# Side-chain choices in a minibinder for RsfS

The site on the ribosomal silencing factor RsfS from Flavobacteriales posed a problem of mixed chemistry. A binder had to cover aromatic and aliphatic side chains spread over strands, helices and loops, while accommodating the acids, histidines and exposed backbone among them.

Target sequence: MNPITPPPTEALTQAIVEGLDSLKAHDIVSLDLRPLTHAIASTFVIASGTSRTQVEALARSVEATTTTTLNERPWGVHGLRGGEWVILDYSDVVVHIFHDESRAHYALEELWGDAPAQHHKAQENA

Starting binder, 65 residues: MTKDEKRILKLIALIRAYVKDLRANPNPADDDYGVLAFLIRELRPYADPAGRKTAEELIAEAHSR

This is the structural model for those sequences.
Amino acid sequence: MNPITPPPTEALTQAIVEGLDSLKAHDIVSLDLRPLTHAIASTFVIASGTSRTQVEALARSVEATTTTTLNERPWGVHGLRGGEWVILDYSDVVVHIFHDESRAHYALEELWGDAPAQHHKAQENA
Amino acid sequence: MTKDEKRILKLIALIRAYVKDLRANPNPADDDYGVLAFLIRELRPYADPAGRKTAEELIAEAHSR
Repeated sequence: MNPITPPPTEALTQAIVEGLDSLKAHDIVSLDLRPLTHAIASTFVIASGTSRTQVEALARSVEATTTTTLNERPWGVHGLRGGEWVILDYSDVVVHIFHDESRAHYALEELWGDAPAQHHKAQENA
Repeated sequence: MTKDEKRILKLIALIRAYVKDLRANPNPADDDYGVLAFLIRELRPYADPAGRKTAEELIAEAHSR
């Protein structure tokens, strides 16, 4: 049997949240897009960093975490060098990492304000 | 207005804002254009389902609205 099976969306989302949380991203939200017509992705994960440098580091942490735990790499990474709005595209899950001011400025979440949302609290290692 | 129509209008507004910011930046990073490409990909199912328009044409339409 082939041991390489695509992870379910929940497992990928959890690994993404773990990568974000490990470098203390804040306001981590996942949006369930499956009930929406014409949605390409199943899930958006949205989070904030306080500096362009932290945004870049968060993106790298997410990629490292999904690679290590699930052997999943994004199909595309966009906006990394700018550090204002980074997109990690895993196809079914798309990660949006914003610098704080850019998140408020673009208001991406309002675009899918009718999607069910889950707010992920920062976890401490216990 | 339908949920899809509201989302289209909001997505067009978002694309306009992003393009304005790119144009105002004298030294944009190359991968910032990838963010724009992503937004166009999200718009296309609503505005150009037949795939007949280029990204440049869709951006121009967003600006004209």

The binder met the target through its first two helices. Each round modified the working design, the best variant up to that point, and was compared with it. Every structure and binding outcome described here was predicted by computation, and none was measured.

## Round 1: L14Y and Y18F

Leu14 and Tyr18, in the binder's first helix, both lay against target Trp85 and Tyr106. The double substitution ranked worse and was dropped. Phe18 kept both partners, but Tyr14 left Trp85 and hydrogen-bonded to the Tyr106 backbone, while binder Asp21 lost its bond to target His105. The bulkier tyrosine may have displaced the helix, although neither change was tested alone.

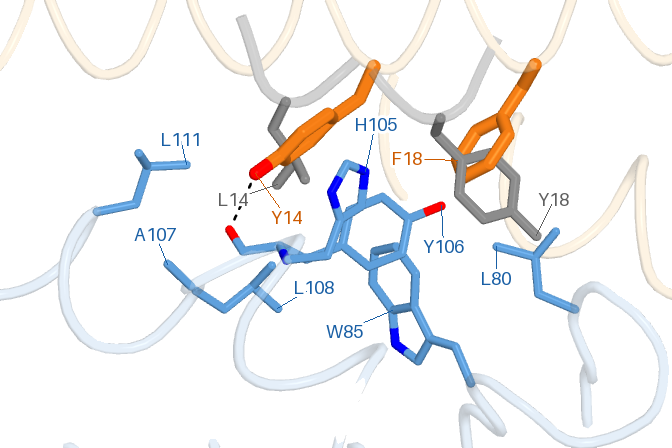
L14Y and Y18F near target Trp85 and Tyr106, with old side chains gray, new ones orange and target residues blue. Here and below, any dashes link polar atoms that lie close in one sampled model; the discussion ignores those that don't recur across predictions.

## Round 2: R41K

Arg41, in the binder's second helix, formed a salt bridge with target Asp89. Lysine was predicted to be harmless, but offered no advantage and was not adopted. It preserved the bridge and touched target Ile40, suggesting that either positive side chain could serve.

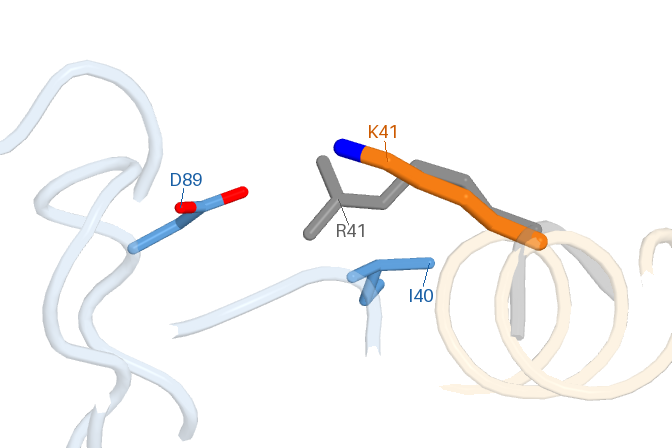
R41K beside target Ile40 and Asp89.

## Round 3: L11M and L43A

Binder Leu11, in the first helix, rested on target Leu111, while Leu43, in the second, had no lasting target contact. The pair left the ranking about the same, so the working design stood. Met11 reached target Trp112 as well, and Ala43 stayed off the interface. Binder Lys10 lost a hydrogen bond to the backbone of target Glu110, possibly offsetting the added packing.

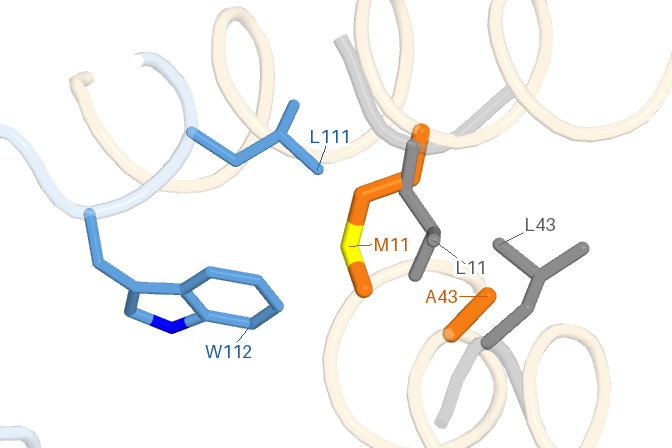
L11M and L43A, shown with target Leu111 and Trp112.

## Round 4: D21V and R41F

Binder Asp21, in the first helix, hydrogen-bonded to target His105 and Tyr106, and Arg41 paired with target Asp89. By the model, the variant was less likely to bind, and it was discarded. It could not be placed reliably on the target, so its contacts were unknown. Removing both polar anchors was a plausible cause.

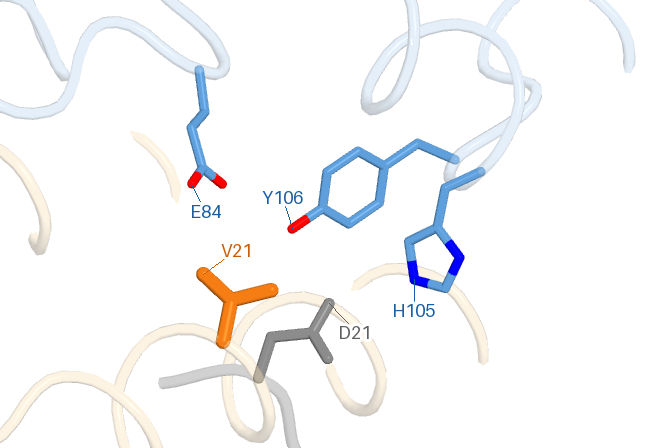
D21V, shown with target Glu84, His105 and Tyr106.

## Round 5: E42M

Glu42, in the binder's second helix, only grazed target Ile40, Phe44 and Trp112. Methionine was predicted to boost binding and entered the working design. It settled against Ile40 and Phe44, and binder Leu14 gained contact with target Leu108 and Leu111. A carboxylate is costly to strip of water, so this greasy patch probably accepted a neutral side chain more readily.

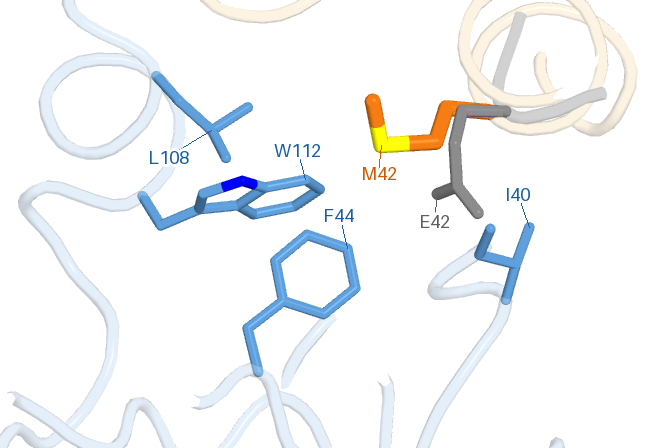
E42M among target Ile40, Phe44, Leu108 and Trp112.

## Round 6: D4T

Near the start of the binder's first helix, Asp4 hydrogen-bonded to target Thr37. The substitution was computed to be neutral, and aspartate stayed. Threonine made only faint contact with Thr37, which suggested that this peripheral bond contributed little.

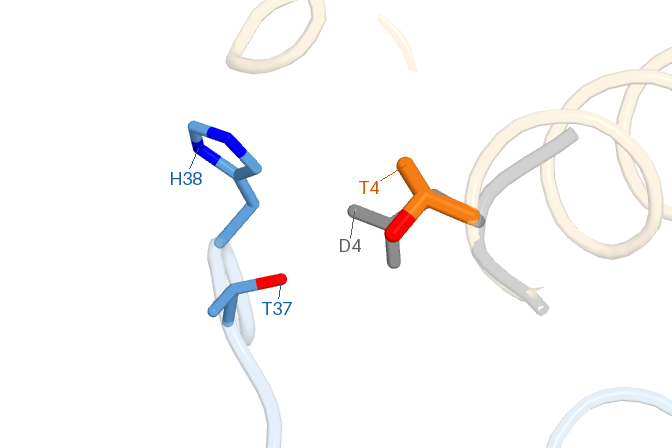
D4T next to target Thr37 and His38.

## Round 7: G51Q and I59V

Gly51 and Ile59 sat in the binder's third helix, neither in regular contact with the target. The variant ranked better, and both substitutions were carried forward. The new residues also stayed clear of the target. Elsewhere, binder Tyr46 gained a hydrogen bond to the backbone of target Thr37, and binder Pro45 lost a backbone bond to target His38. These contacts did not explain the gain, though replacing glycine may have steadied the helix.

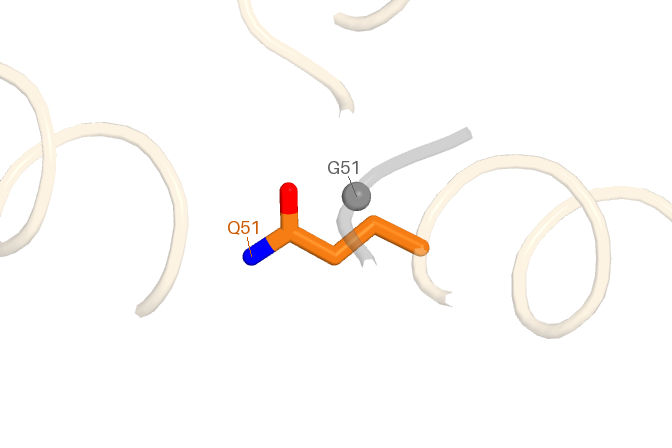
G51Q, with no target residue near enough to be drawn.

## Round 8: K10W

Lys10, in the binder's first helix, leaned on target Leu111. Tryptophan was predicted to diminish binding, so lysine remained. The ring touched target Glu110 and Leu111, but binder Arg7 lost its packing with Leu111, as did binder Leu14 with target Tyr106. Its bulk may have disturbed the neighbors' fit.

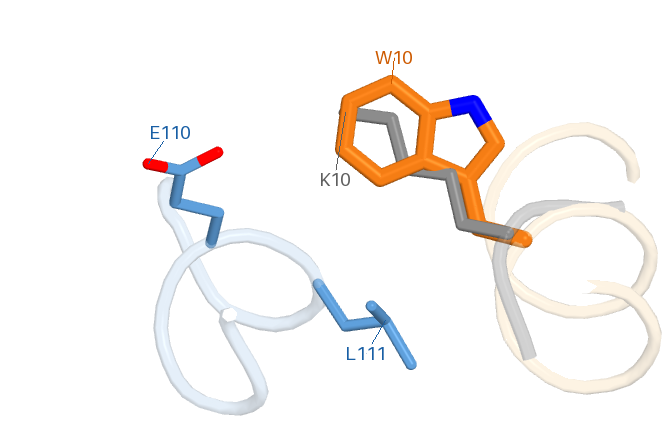
K10W beside target Glu110 and Leu111.

## Round 9: L11M and L43A

This pair returned in a binder now carrying Met42, Gln51 and Val59. Leu11 still touched target Leu111, and Leu43 still lay outside the interface. The combination was computed to be favorable and joined the working design. Met11 spanned target Leu111 and Trp112, while binder Tyr46 gained contact with Trp112 and a hydrogen bond to the backbone of target Ala39. Ala43 found no partner. The contrast with round 3 suggested that the benefit depended on the intervening substitutions.

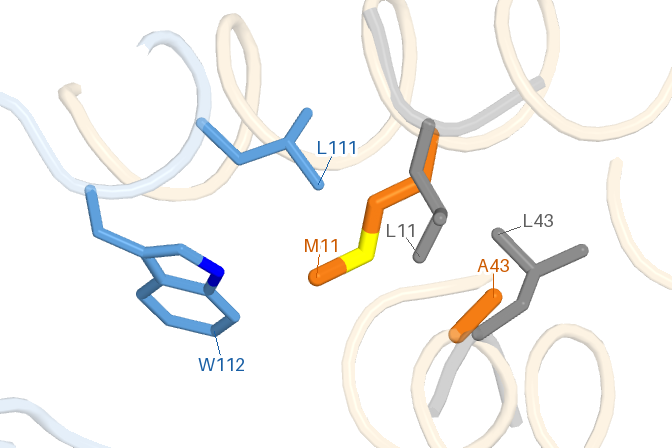
L11M and L43A in a view including target Leu111 and Trp112.

## Round 10: D31S and G34S

Early in the binder's second helix, Asp31 touched target His78 and Gly79 and hydrogen-bonded to the backbone from Gly79 to Arg81. Binder Gly34 only brushed His78. The ranking hardly moved, and neither serine was retained. Ser31 kept the backbone-to-backbone bond with Gly79 but lost the bonds to target Leu80 and Arg81. Ser34 hydrogen-bonded to His78, perhaps compensating.

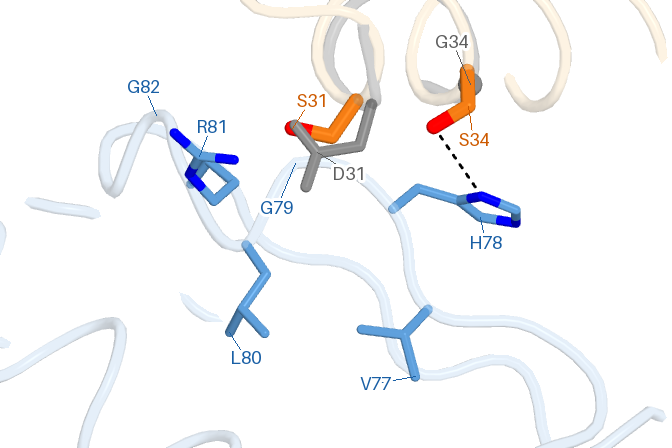
D31S and G34S along target His78, Gly79, Leu80 and Arg81.

## Round 11: M11L and M42E

Binder Met11 covered target Leu111 and Trp112, and Met42 by now reached target Ile40, Phe44, Leu108 and Trp112. Reverting both was predicted to be harmful, so the methionines stayed. Leu11 fell short of Trp112, and Glu42 merely skimmed the patch. Reduced nonpolar coverage and the returning charge were likely causes, though their shares could not be separated.

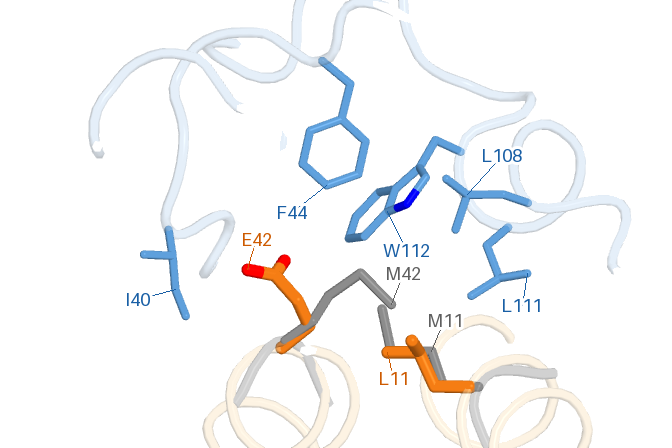
M42E and M11L with target Ile40, Phe44, Leu108, Leu111 and Trp112.

## Round 12: D30N and D31E

In the binder's second helix, Asp30 had marginal contact with target Arg81, while Asp31 engaged the target from His78 to Arg81. Predicted binding was essentially unchanged, and the pair was left out. Asn30 had no consistent partner, and Glu31 reproduced the aspartate's contacts, suggesting room for a longer acid.

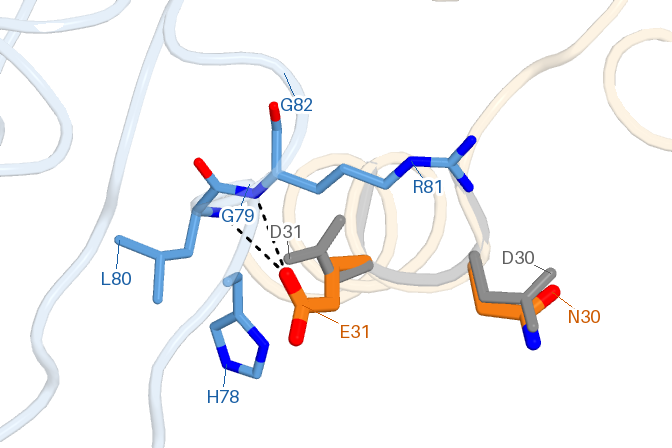
D31E and D30N near target His78, Gly79, Leu80 and Arg81.

## Round 13: G34S and M42E

Binder Gly34 scarcely reached target His78, whereas Met42 nestled among target Ile40, Phe44, Leu108 and Trp112. This variant ranked worse and was set aside. Ser34 again bonded to His78, but Glu42 made only glancing contacts, and binder Phe38 lost Ile40 and Phe44. Given round 5, glutamate was the likelier cause.

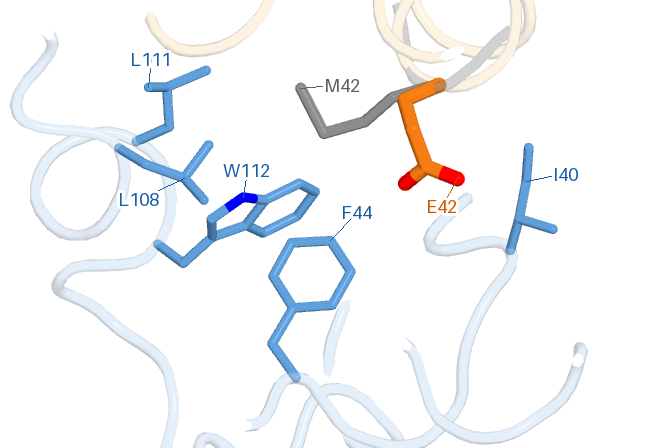
M42E facing target Ile40, Phe44, Leu108 and Trp112.

## Round 14: K3R and D31V

Lys3, in the binder's first helix, lay just within reach of target Asp114, and binder Asp31 held the target backbone from Gly79 to Arg81. By the model, the variant was about as likely to bind, and it was not adopted. Arg3 formed a salt bridge with Asp114, while Val31 left the interface. New backbone bonds, from binder Ala29 to target Arg81 and binder Asp32 to target Gly79, may have helped cover the loss.

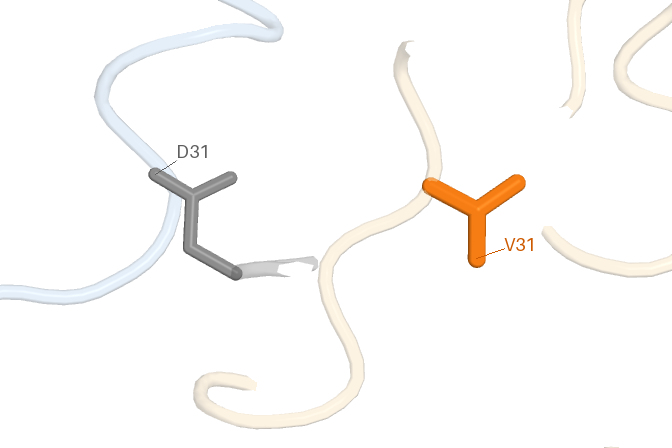
D31V, with the old binder overlaid on the new pose and no target residue near enough to be drawn.

## Round 15: A17K and M42Q

Ala17, in the binder's first helix, lightly touched target Tyr106, and binder Met42 occupied the patch around target Ile40 and Phe44. Together the substitutions were computed to be neutral, leaving the working design unchanged. Lys17 lay along target His105 and Tyr106 and bonded to the His105 backbone, while Gln42 gave up most of methionine's packing. Either lysine compensated, or avoiding a negative charge at position 42 mattered more than filling the patch.

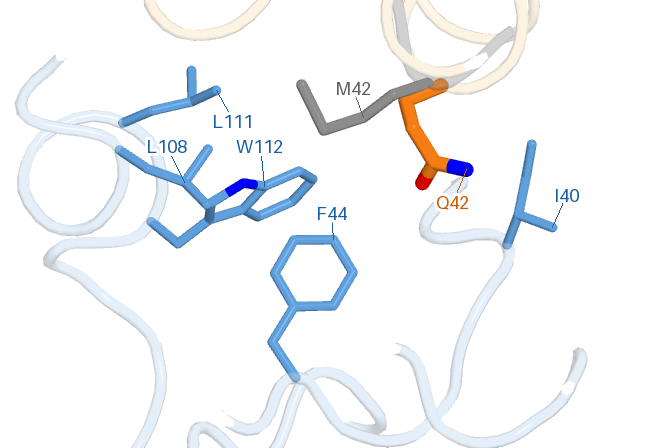
M42Q near target Ile40, Phe44, Leu108 and Trp112.

## Round 16: L14N and D21P

Binder Leu14 sat against target Trp85 and Tyr106, and Asp21 bonded to target His105 and Tyr106. The pair was computed to be unfavorable and was rejected. Asn14 bonded to the Tyr106 backbone but lost Trp85, as Tyr14 had earlier, and Pro21 made no sustained contact. Lost packing, lost hydrogen bonds and proline's strain on a helix could each have contributed.

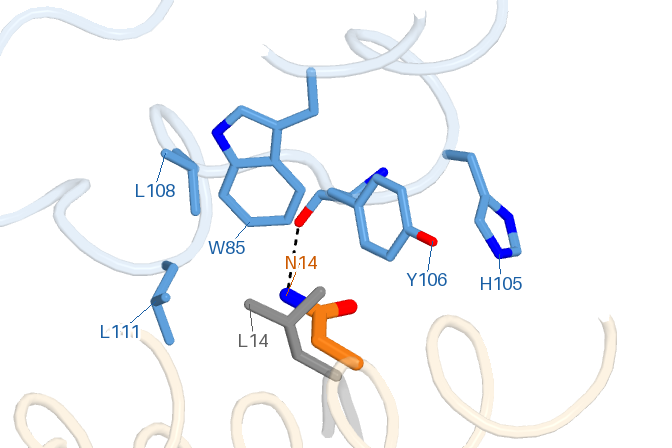
L14N beside target Trp85, His105 and Tyr106.

## Round 17: K3E and V35E

Binder Lys3 hovered near target Asp114, while Val35, in the second helix, fitted against target His78, Trp85 and Ile87. The glutamates were predicted to diminish binding, and neither was kept. Glu3 brought a like charge close to Asp114, and Glu35 retained valine's largely nonpolar neighbors. Repulsion, partial burial of a charge, or both probably accounted for the result.

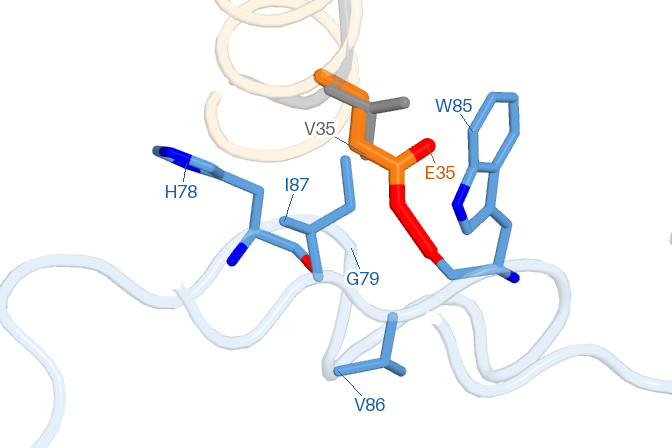
V35E against target His78, Trp85 and Ile87.

## Round 18: G34S and R41Q

Binder Gly34 made slight contact with target His78, and Arg41 bridged to target Asp89. The variant ranked about level with the working design and did not replace it. Ser34 bonded to His78, while Gln41 lost the bridge and only grazed target Ile40. The new bond may have balanced the loss, or the bridge may have been worth little.

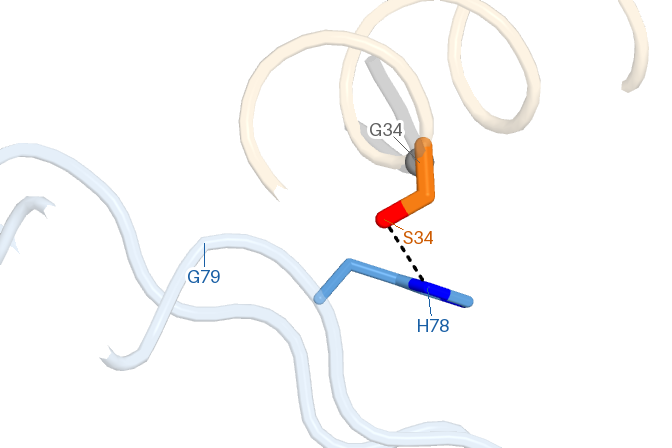
G34S next to target His78 and Gly79.

## The final design and what the target favored

The best design overall came from round 9 and carried L11M, E42M, L43A, G51Q and I59V. It ranked far better than the start, and its interface was predicted with confidence.

Final binder: MTKDEKRILKMIALIRAYVKDLRANPNPADDDYGVLAFLIRMARPYADPAQRKTAEELVAEAHSR

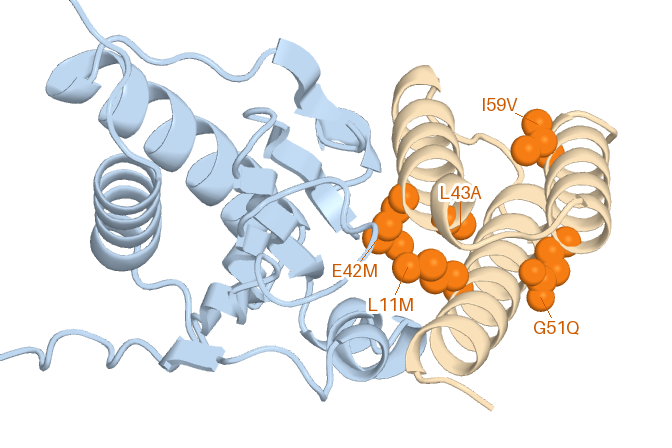
The final complex, with the target pale blue, the binder pale orange and side chains that differ from the start as orange spheres.

The predictions favored a nonpolar center. Binder Leu14 and Tyr18 covered target Trp85 and Tyr106, while binder Val35, Phe38 and Leu39 lay on the target's strands. Binder Met11, Met42 and Tyr46 gathered around target Trp112. Position 42 gave the clearest preference, methionine over glutamate, although glutamine was tolerated alongside Lys17. Met11 with Ala43, and Gln51 with Val59, were supported only as pairs, and positions 38, 39 and 46 were never varied.

Around that center, the favored design kept polar links from binder Arg7 to target Asp114 and from binder Asp21 to target His105 and Tyr106. Binder positions 4, 31 and 41 accepted other polar side chains. The predictions argued against glutamate at 42 and tryptophan at 10. On the evidence of paired substitutions only, they also argued against acids at 3 and 35, tyrosine or asparagine at 14, valine or proline at 21, and phenylalanine at 41.